Fitting a nanobody to a Cupriavidus transcriptional regulator

How does a binder grip a surface where greasy side chains sit among charges of both signs? Covering the nonpolar parts can pay well, but every polar group stripped of water needs a new partner. That is the problem at this mostly helical site on a transcriptional regulator from Cupriavidus. The structures and outcomes here are all computed predictions, with no experiment behind them.

The target sequence, possibly one domain of the protein: MKLAEYLESTKTSQAAFAKGLGVSQGLVYQWIAGKRPVSAEQCPLIERLTDGAVTCEELNDKVDWAFVRGSGDRAAV

The starting nanobody: QVQLVESGGGLVQAGGSLKVSCAASGRDDHLFVMAWFRQAPGKEREFVSGISLNGRAHYADSVKGRFTISRDNTKNTVSLQMDSLKPEDTAVYYCAASDRFLLYDYAARNFAYWGQGTQVTVSS

The predicted pose of the binder on its target:
Amino acid sequence: MKLAEYLESTKTSQAAFAKGLGVSQGLVYQWIAGKRPVSAEQCPLIERLTDGAVTCEELNDKVDWAFVRGSGDRAAV
Amino acid sequence: QVQLVESGGGLVQAGGSLKVSCAASGRDDHLFVMAWFRQAPGKEREFVSGISLNGRAHYADSVKGRFTISRDNTKNTVSLQMDSLKPEDTAVYYCAASDRFLLYDYAARNFAYWGQGTQVTVSS
């Protein structure tokens, strides 16, 4: 699900989510508003912390996540 | 800012069951992890079970298969159903909560909020 949908479904404010991650509330607002993409480094963290409810693909559409997810299976990594 | 109040402790015979509950109150809107710890006399406080906001549960090896943690996010409560109780389960059981996400590090230092504890006594 999208990050905004996750926050709504869990009744989590943007401020509480920011506190839970240790980031500013303004950064979370920018993510939800589409003003700033979630960094490639934070996408896997958020996916993991939400137990897969919010995926890297839903957080950032600029990274080839299919390639990244397959890297552990490739001998040439 | 968050107050945790345990209930449901008591005396039970070995092999019996008991359910402890914890209610969170206060102005903090979100507890991303809730957990149970326990402390027997002369021992360090130890992790028993934790549950994420999404319902993912984790258990100490000593209680796996016997204890079940559950969470009601609408009531801000966490419960621990304890079955097949043994005398070694005798302890004060503490509710704990974090307003931070935790990645499998359920050490007591990572929990900001603690209840006063409820006594669980398992007689042989």

Numbering runs sequentially along each chain, without an antibody scheme. Every substitution is made in the nanobody and judged against the working design, the best one so far.

We begin with Ser52 to Tyr in CDR2, where the serine hydrogen-bonds to target Asp51. The predicted call is weaker binding than the starting design. No convincing bound arrangement emerges, perhaps because the ring cannot fit where a small hydroxyl sat.

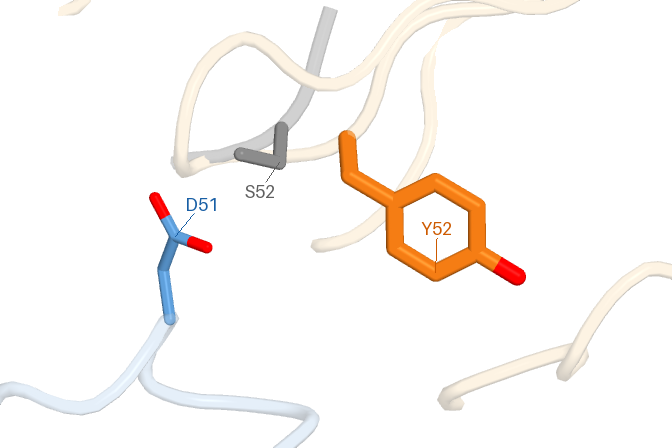
Ser52 to Tyr beside target Asp51, with the old side chain gray, the new one orange and target residues blue. Each close-up shows one of several predicted models, with close polar atoms joined by dashes; the description keeps to bonds found in a majority of the models.

Next come Leu53 to Val and Asn54 to Trp. The leucine rests on target Thr10, while the asparagine hydrogen-bonds to target Tyr6, Asp51 and the Thr50 backbone. Provided both are present, the predicted grip stays about the same. Valine makes no lasting contact, but tryptophan lies against target Tyr6, Thr10, Phe17 and Leu49 and hydrogen-bonds to Thr12. Gains and losses may cancel, and the working design stands.

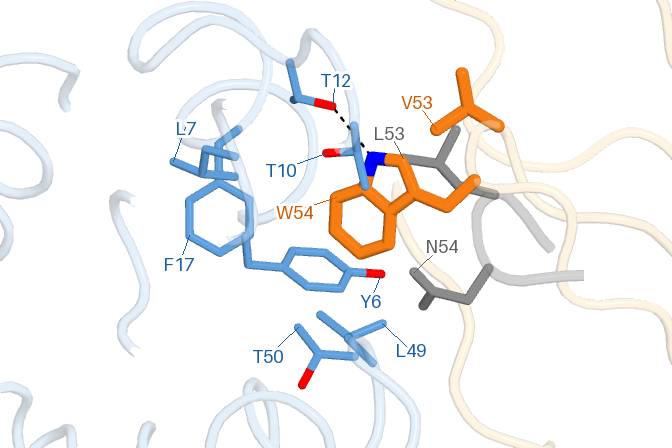
Leu53 to Val and Asn54 to Trp, with target Tyr6, Thr10, Thr12, Phe17 and Leu49.

Now take His30 to Lys in CDR1, with Ser52 to Thr. The histidine touches target Thr12 and Ala16, hydrogen-bonding to the former, and the serine bonds to target Asp51. Honestly, this looks like a large improvement in predicted binding, and it becomes the working design. Lysine reaches the backbone of target Thr10 and Lys11, whose carbonyls would suit its positive tip, while threonine keeps the Asp51 bond. Either could be responsible.

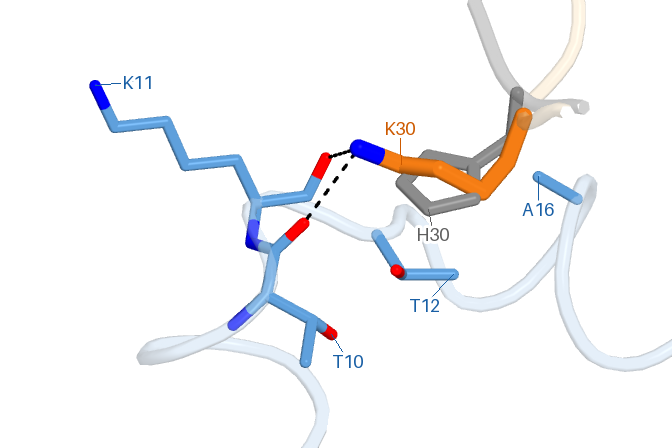
His30 to Lys, with target Thr10, Lys11, Thr12 and Ala16.

Arg56 to Tyr and Asp99 to Ser alter the residues that form salt bridges with target Asp51 and Lys19, respectively. With these in place, the binder is predicted to fall far short of the working design. It finds no reliable placement, plausibly because neither replacement carries the complementary charge.

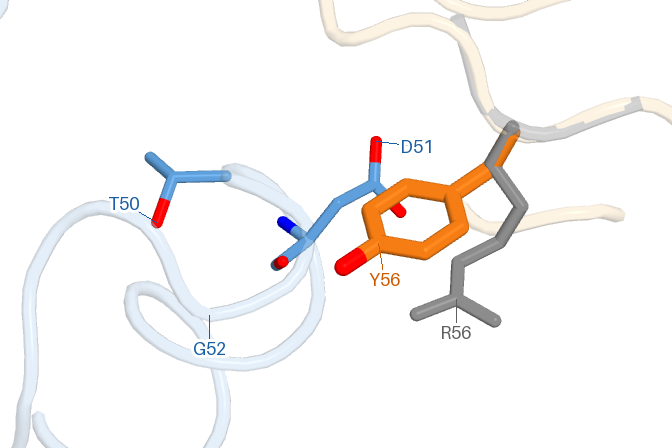
Arg56 to Tyr, overlaid on the earlier design's pose, near target Thr50, Asp51 and Gly52.

Another design pairs Asn54 to Asp with Tyr104 to Gly. The asparagine bonds to target Tyr6, Thr50 and Asp51, whereas the tyrosine only grazes target Arg48. Predicted binding weakens. Aspartate keeps just the Tyr6 bond, glycine has no stable partner, and binder Thr52 loses its bond to target Asp51. Placing a negative charge beside Asp51 is a likely cost.

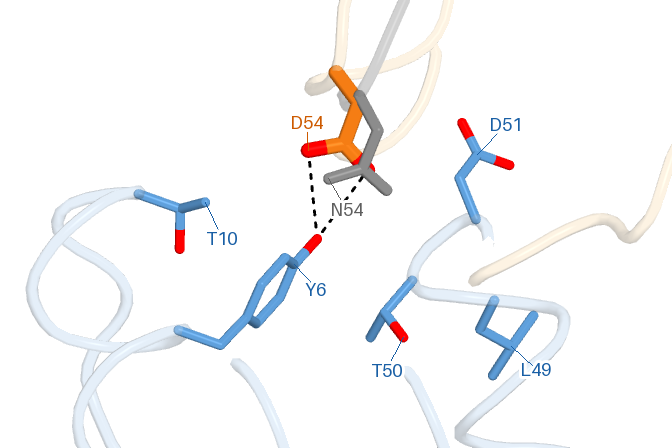
Asn54 to Asp, with target Tyr6, Thr50 and Asp51.

Phe101 to Tyr adds a hydroxyl to a CDR3 ring nestled against target Phe17, Gly20, Leu21 and Leu49. Provided that hydroxyl is present, the modelled hold loosens sharply. The ring keeps its contacts and the backbone still bonds to Gly20, but binder residues 52 to 54 lose contacts with target Asp51, Thr10 and Thr50. A polar group may sit badly in this greasy patch and nudge CDR2 out of position.

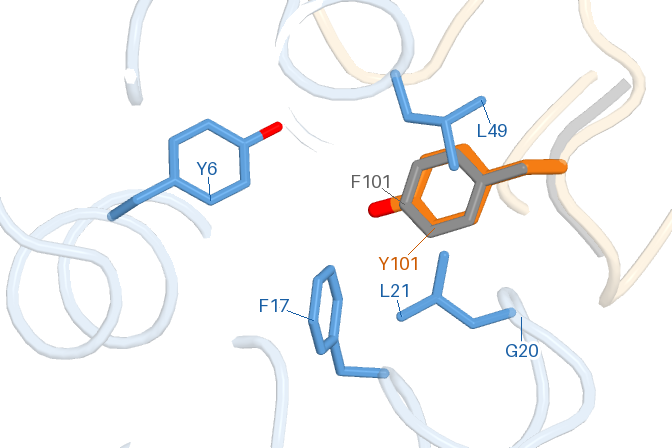
Phe101 to Tyr among target Phe17, Gly20, Leu21 and Leu49.

Lys30 to Asn and Leu53 to Tyr change the residues meeting the target's Thr10 and Lys11 backbone and Thr10 surface, respectively. Frankly, the prediction is a long step backward, with no well-defined complex. Asparagine may be too short, or tyrosine too bulky.

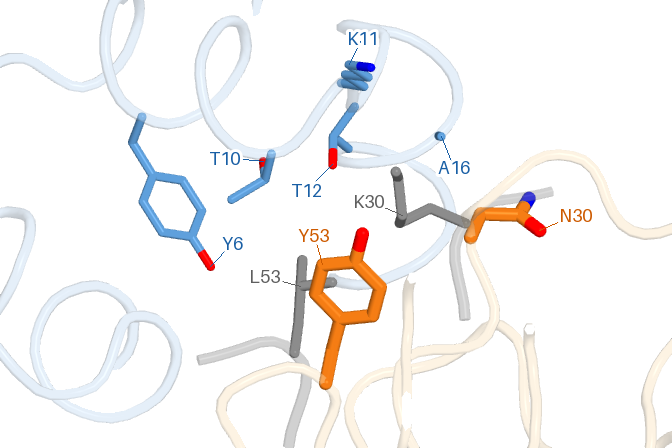
Lys30 to Asn and Leu53 to Tyr, near target Thr10, Lys11 and Thr12.

Phe32 to Trp comes with Tyr104 to Arg. The phenylalanine covers target Thr12, Ala16 and Gly20, and the tyrosine brushes target Arg48. With both in place, the binder badly underperforms the working design in the prediction. Tryptophan reaches target Phe17 and Leu49 and bonds to the Ala16 backbone, but binder Asp29 loses its salt bridge to target Lys19, and binder Lys30 and Thr52 lose hydrogen bonds. The new arginine also sits near Arg48, so crowding and repulsion are both plausible.

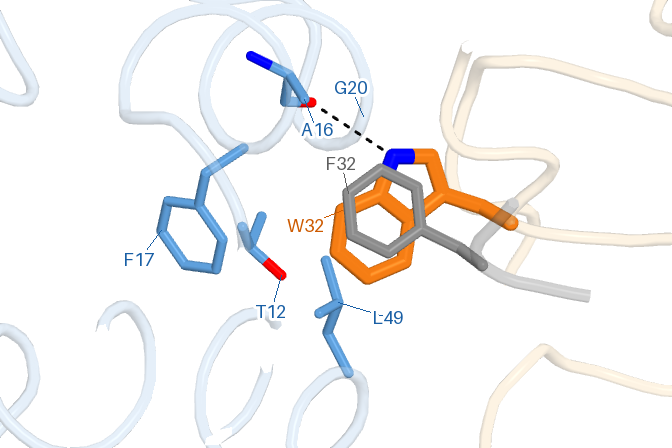
Phe32 to Trp, with target Thr12, Ala16, Phe17, Gly20 and Leu49.

Asn54 to Met, on its own, replaces the amide that bonds to target Tyr6, Thr50 and Asp51. The call is improved predicted binding, and methionine joins the working design. It lies against Tyr6 and Asp51, and binder Thr52 now nestles against Asp51 too. Flexible nonpolar contact seems worth more here than hydrogen bonds that water could equally supply.

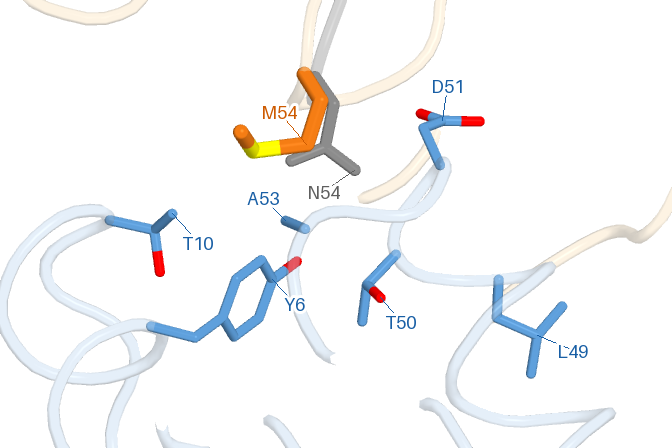
Asn54 to Met, with target Tyr6, Thr50 and Asp51.

Then come Lys30 to Val and Met54 to Gln, replacing the link to the target's Thr10 and Lys11 backbone and the contact with its Tyr6 and Asp51. Provided both are made, the grip is expected to loosen. Valine touches target Thr12 and Ala16 but cannot donate side-chain hydrogen bonds. Glutamine bonds to Tyr6, yet restores polarity where methionine did well. Either may contribute.

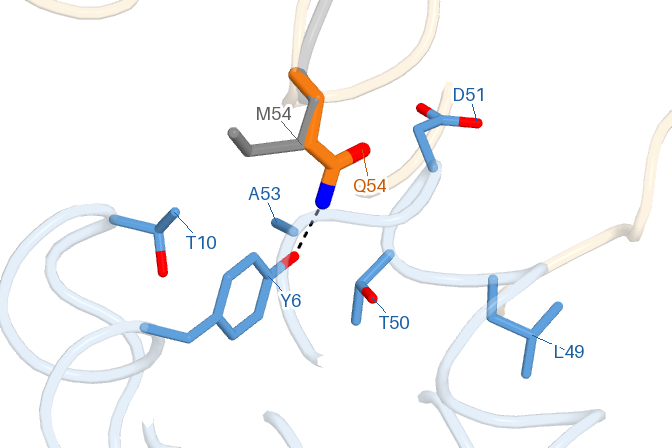
Met54 to Gln, with target Tyr6, Thr50 and Asp51.

Thr52 to Asn and Arg100 to Trp alter residues that hydrogen-bond to target Asp51 and the target Lys19 backbone, respectively. Honestly, this looks like a major predicted setback. No trustworthy pose appears, so contacts cannot tell us which substitution matters.

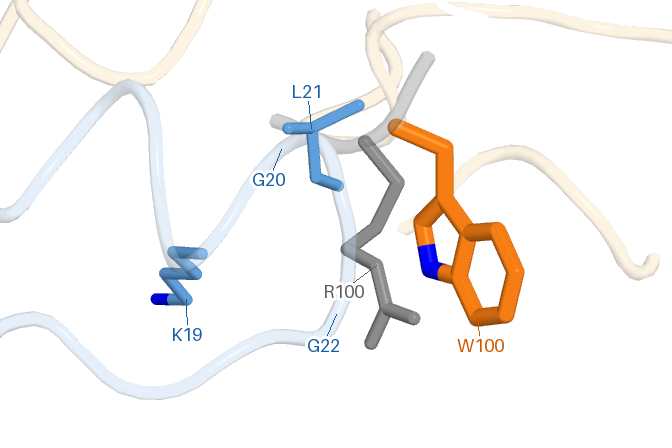
Arg100 to Trp, overlaid on the earlier design's pose, near target Lys19, Gly20 and Leu21.

Consider Asp29 to Glu with Leu103 to Arg. The aspartate pairs with target Lys19, and the leucine lies on target Leu45, Arg48 and Leu49. With these in place, the binder is predicted to outperform the working design, so both carry forward. Glutamate preserves the salt bridge. Arginine still covers Leu45 and Leu49, its tip bonds to the target Leu21 backbone, and its own backbone bonds to Arg48. A greasy stem with a polar end may suit this spot, though glutamate could share the credit.

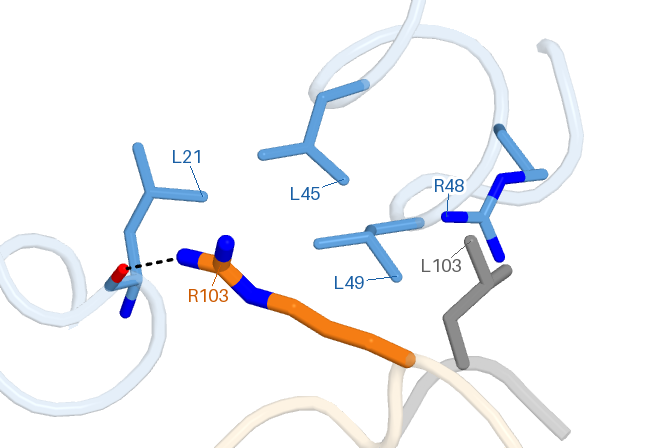
Leu103 to Arg, with target Leu21, Leu45, Arg48 and Leu49.

Arg56 to Gly alone removes the side chain that forms a salt bridge with target Asp51. Predicted binding is far weaker. Glycine scarcely reaches Asp51, and although binder Tyr104 now bonds to it, binder Arg103 loses its bonds to target Leu21 and Arg48. The arginine at 56 seems to steady the wider interface.

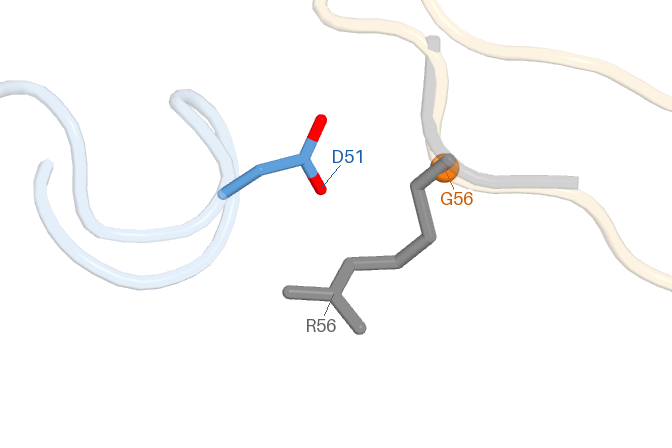
Arg56 to Gly beside target Asp51.

Thr52 to His and Phe101 to Glu change a partner of target Asp51 and the ring among target Phe17, Leu21 and Leu49. Provided both are present, the computed hold loosens greatly, and no dependable complex forms. Burying a carboxylate would probably be costly, and histidine may crowd position 52.

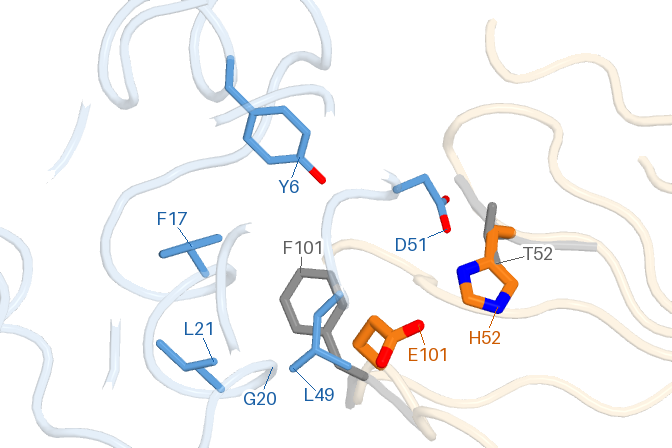
Thr52 to His and Phe101 to Glu, overlaid on the earlier design's pose, with target Phe17, Leu21, Leu49 and Asp51.

Met54 to Gln returns, now with Arg103 to Pro. Methionine touches target Tyr6 and Asp51, and arginine bonds to target Leu21 and Arg48. Candidly, the prediction is a big step backward. Glutamine again bonds to Tyr6, proline touches only target Leu49, and binder Arg100 slips off target Gly20. Proline lacks both arginine's reach and a backbone NH, which may compound any cost from glutamine.

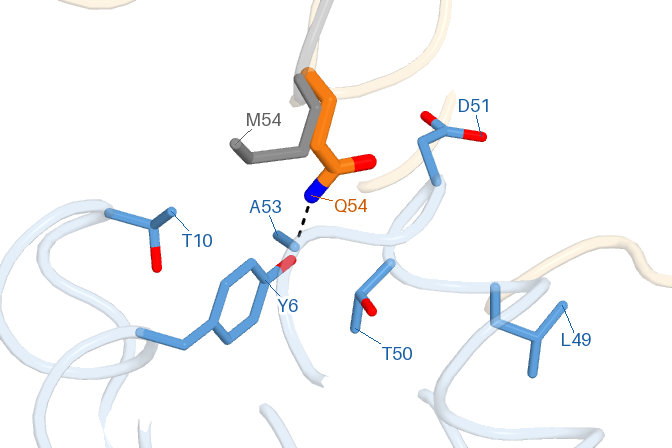
Met54 to Gln, with target Tyr6, Thr50 and Asp51.

Phe32 to Leu and Asp99 to Ser replace the ring over target Ala16 and Gly20 and an acid paired with target Lys19. With these in place, predicted binding trails the working design by a wide margin, without a settled pose. Lost flat contact or lost charge could each explain it.

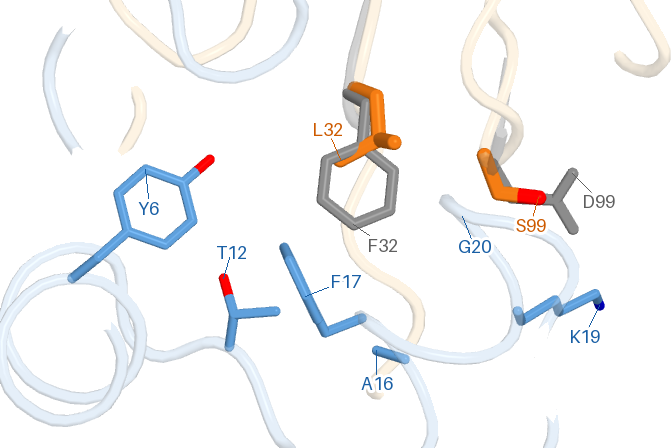
Phe32 to Leu and Asp99 to Ser, overlaid on the earlier design's pose, with target Ala16, Lys19 and Gly20.

Phe32 to Tyr and Arg56 to Leu alter that same ring and the salt bridge to target Asp51. The predicted call is much weaker binding, with no clear bound arrangement. Losing the arginine may suffice, as the glycine design suggests, leaving tyrosine's effect uncertain.

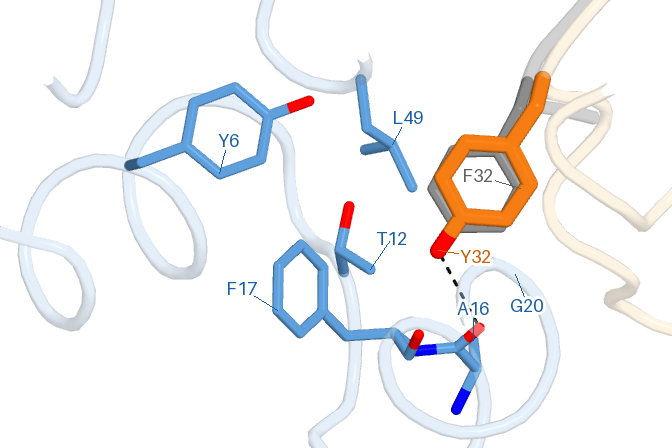
Phe32 to Tyr, with target Thr12, Ala16 and Gly20.

The best design therefore carries Glu29, Lys30, Thr52, Met54 and Arg103. It is predicted to bind far better than the start, with a confidently modelled interface.

Its sequence: QVQLVESGGGLVQAGGSLKVSCAASGRDEKLFVMAWFRQAPGKEREFVSGITLMGRAHYADSVKGRFTISRDNTKNTVSLQMDSLKPEDTAVYYCAASDRFLRYDYAARNFAYWGQGTQVTVSS

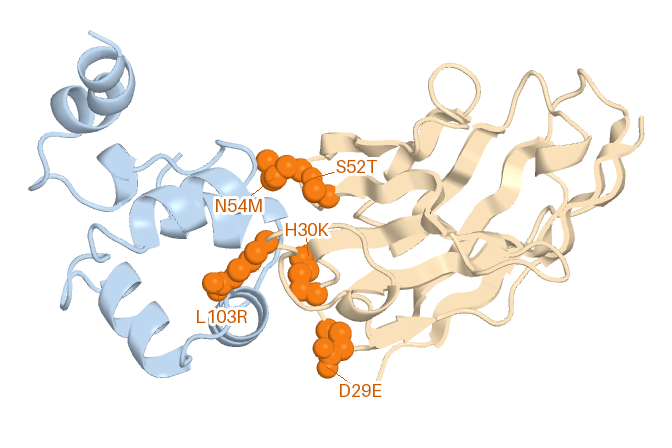
The final complex, with the target pale blue, the binder pale orange and side chains that differ from the start as orange spheres.

For this target, the predictions favor a nonpolar center with matched charges around it. The clearest preferences in the binder, each tested alone, are phenylalanine at 101 against target Phe17, Leu21 and Leu49, arginine at 56 facing target Asp51, and flexible, nonpolar methionine at 54 against target Tyr6. Position 52 appears to need a small hydroxyl-bearing side chain for Asp51.

Paired substitutions and modelled contacts more tentatively favor phenylalanine at 32, leucine at 53, acids at 29 and 99 for target Lys19, and long positive side chains at 30 and 103 that reach the target backbone. The predictions argue against polar groups at 101, bulk at 52, and dropping the arginine at 56, and they hint against like charges beside target Asp51 or Arg48.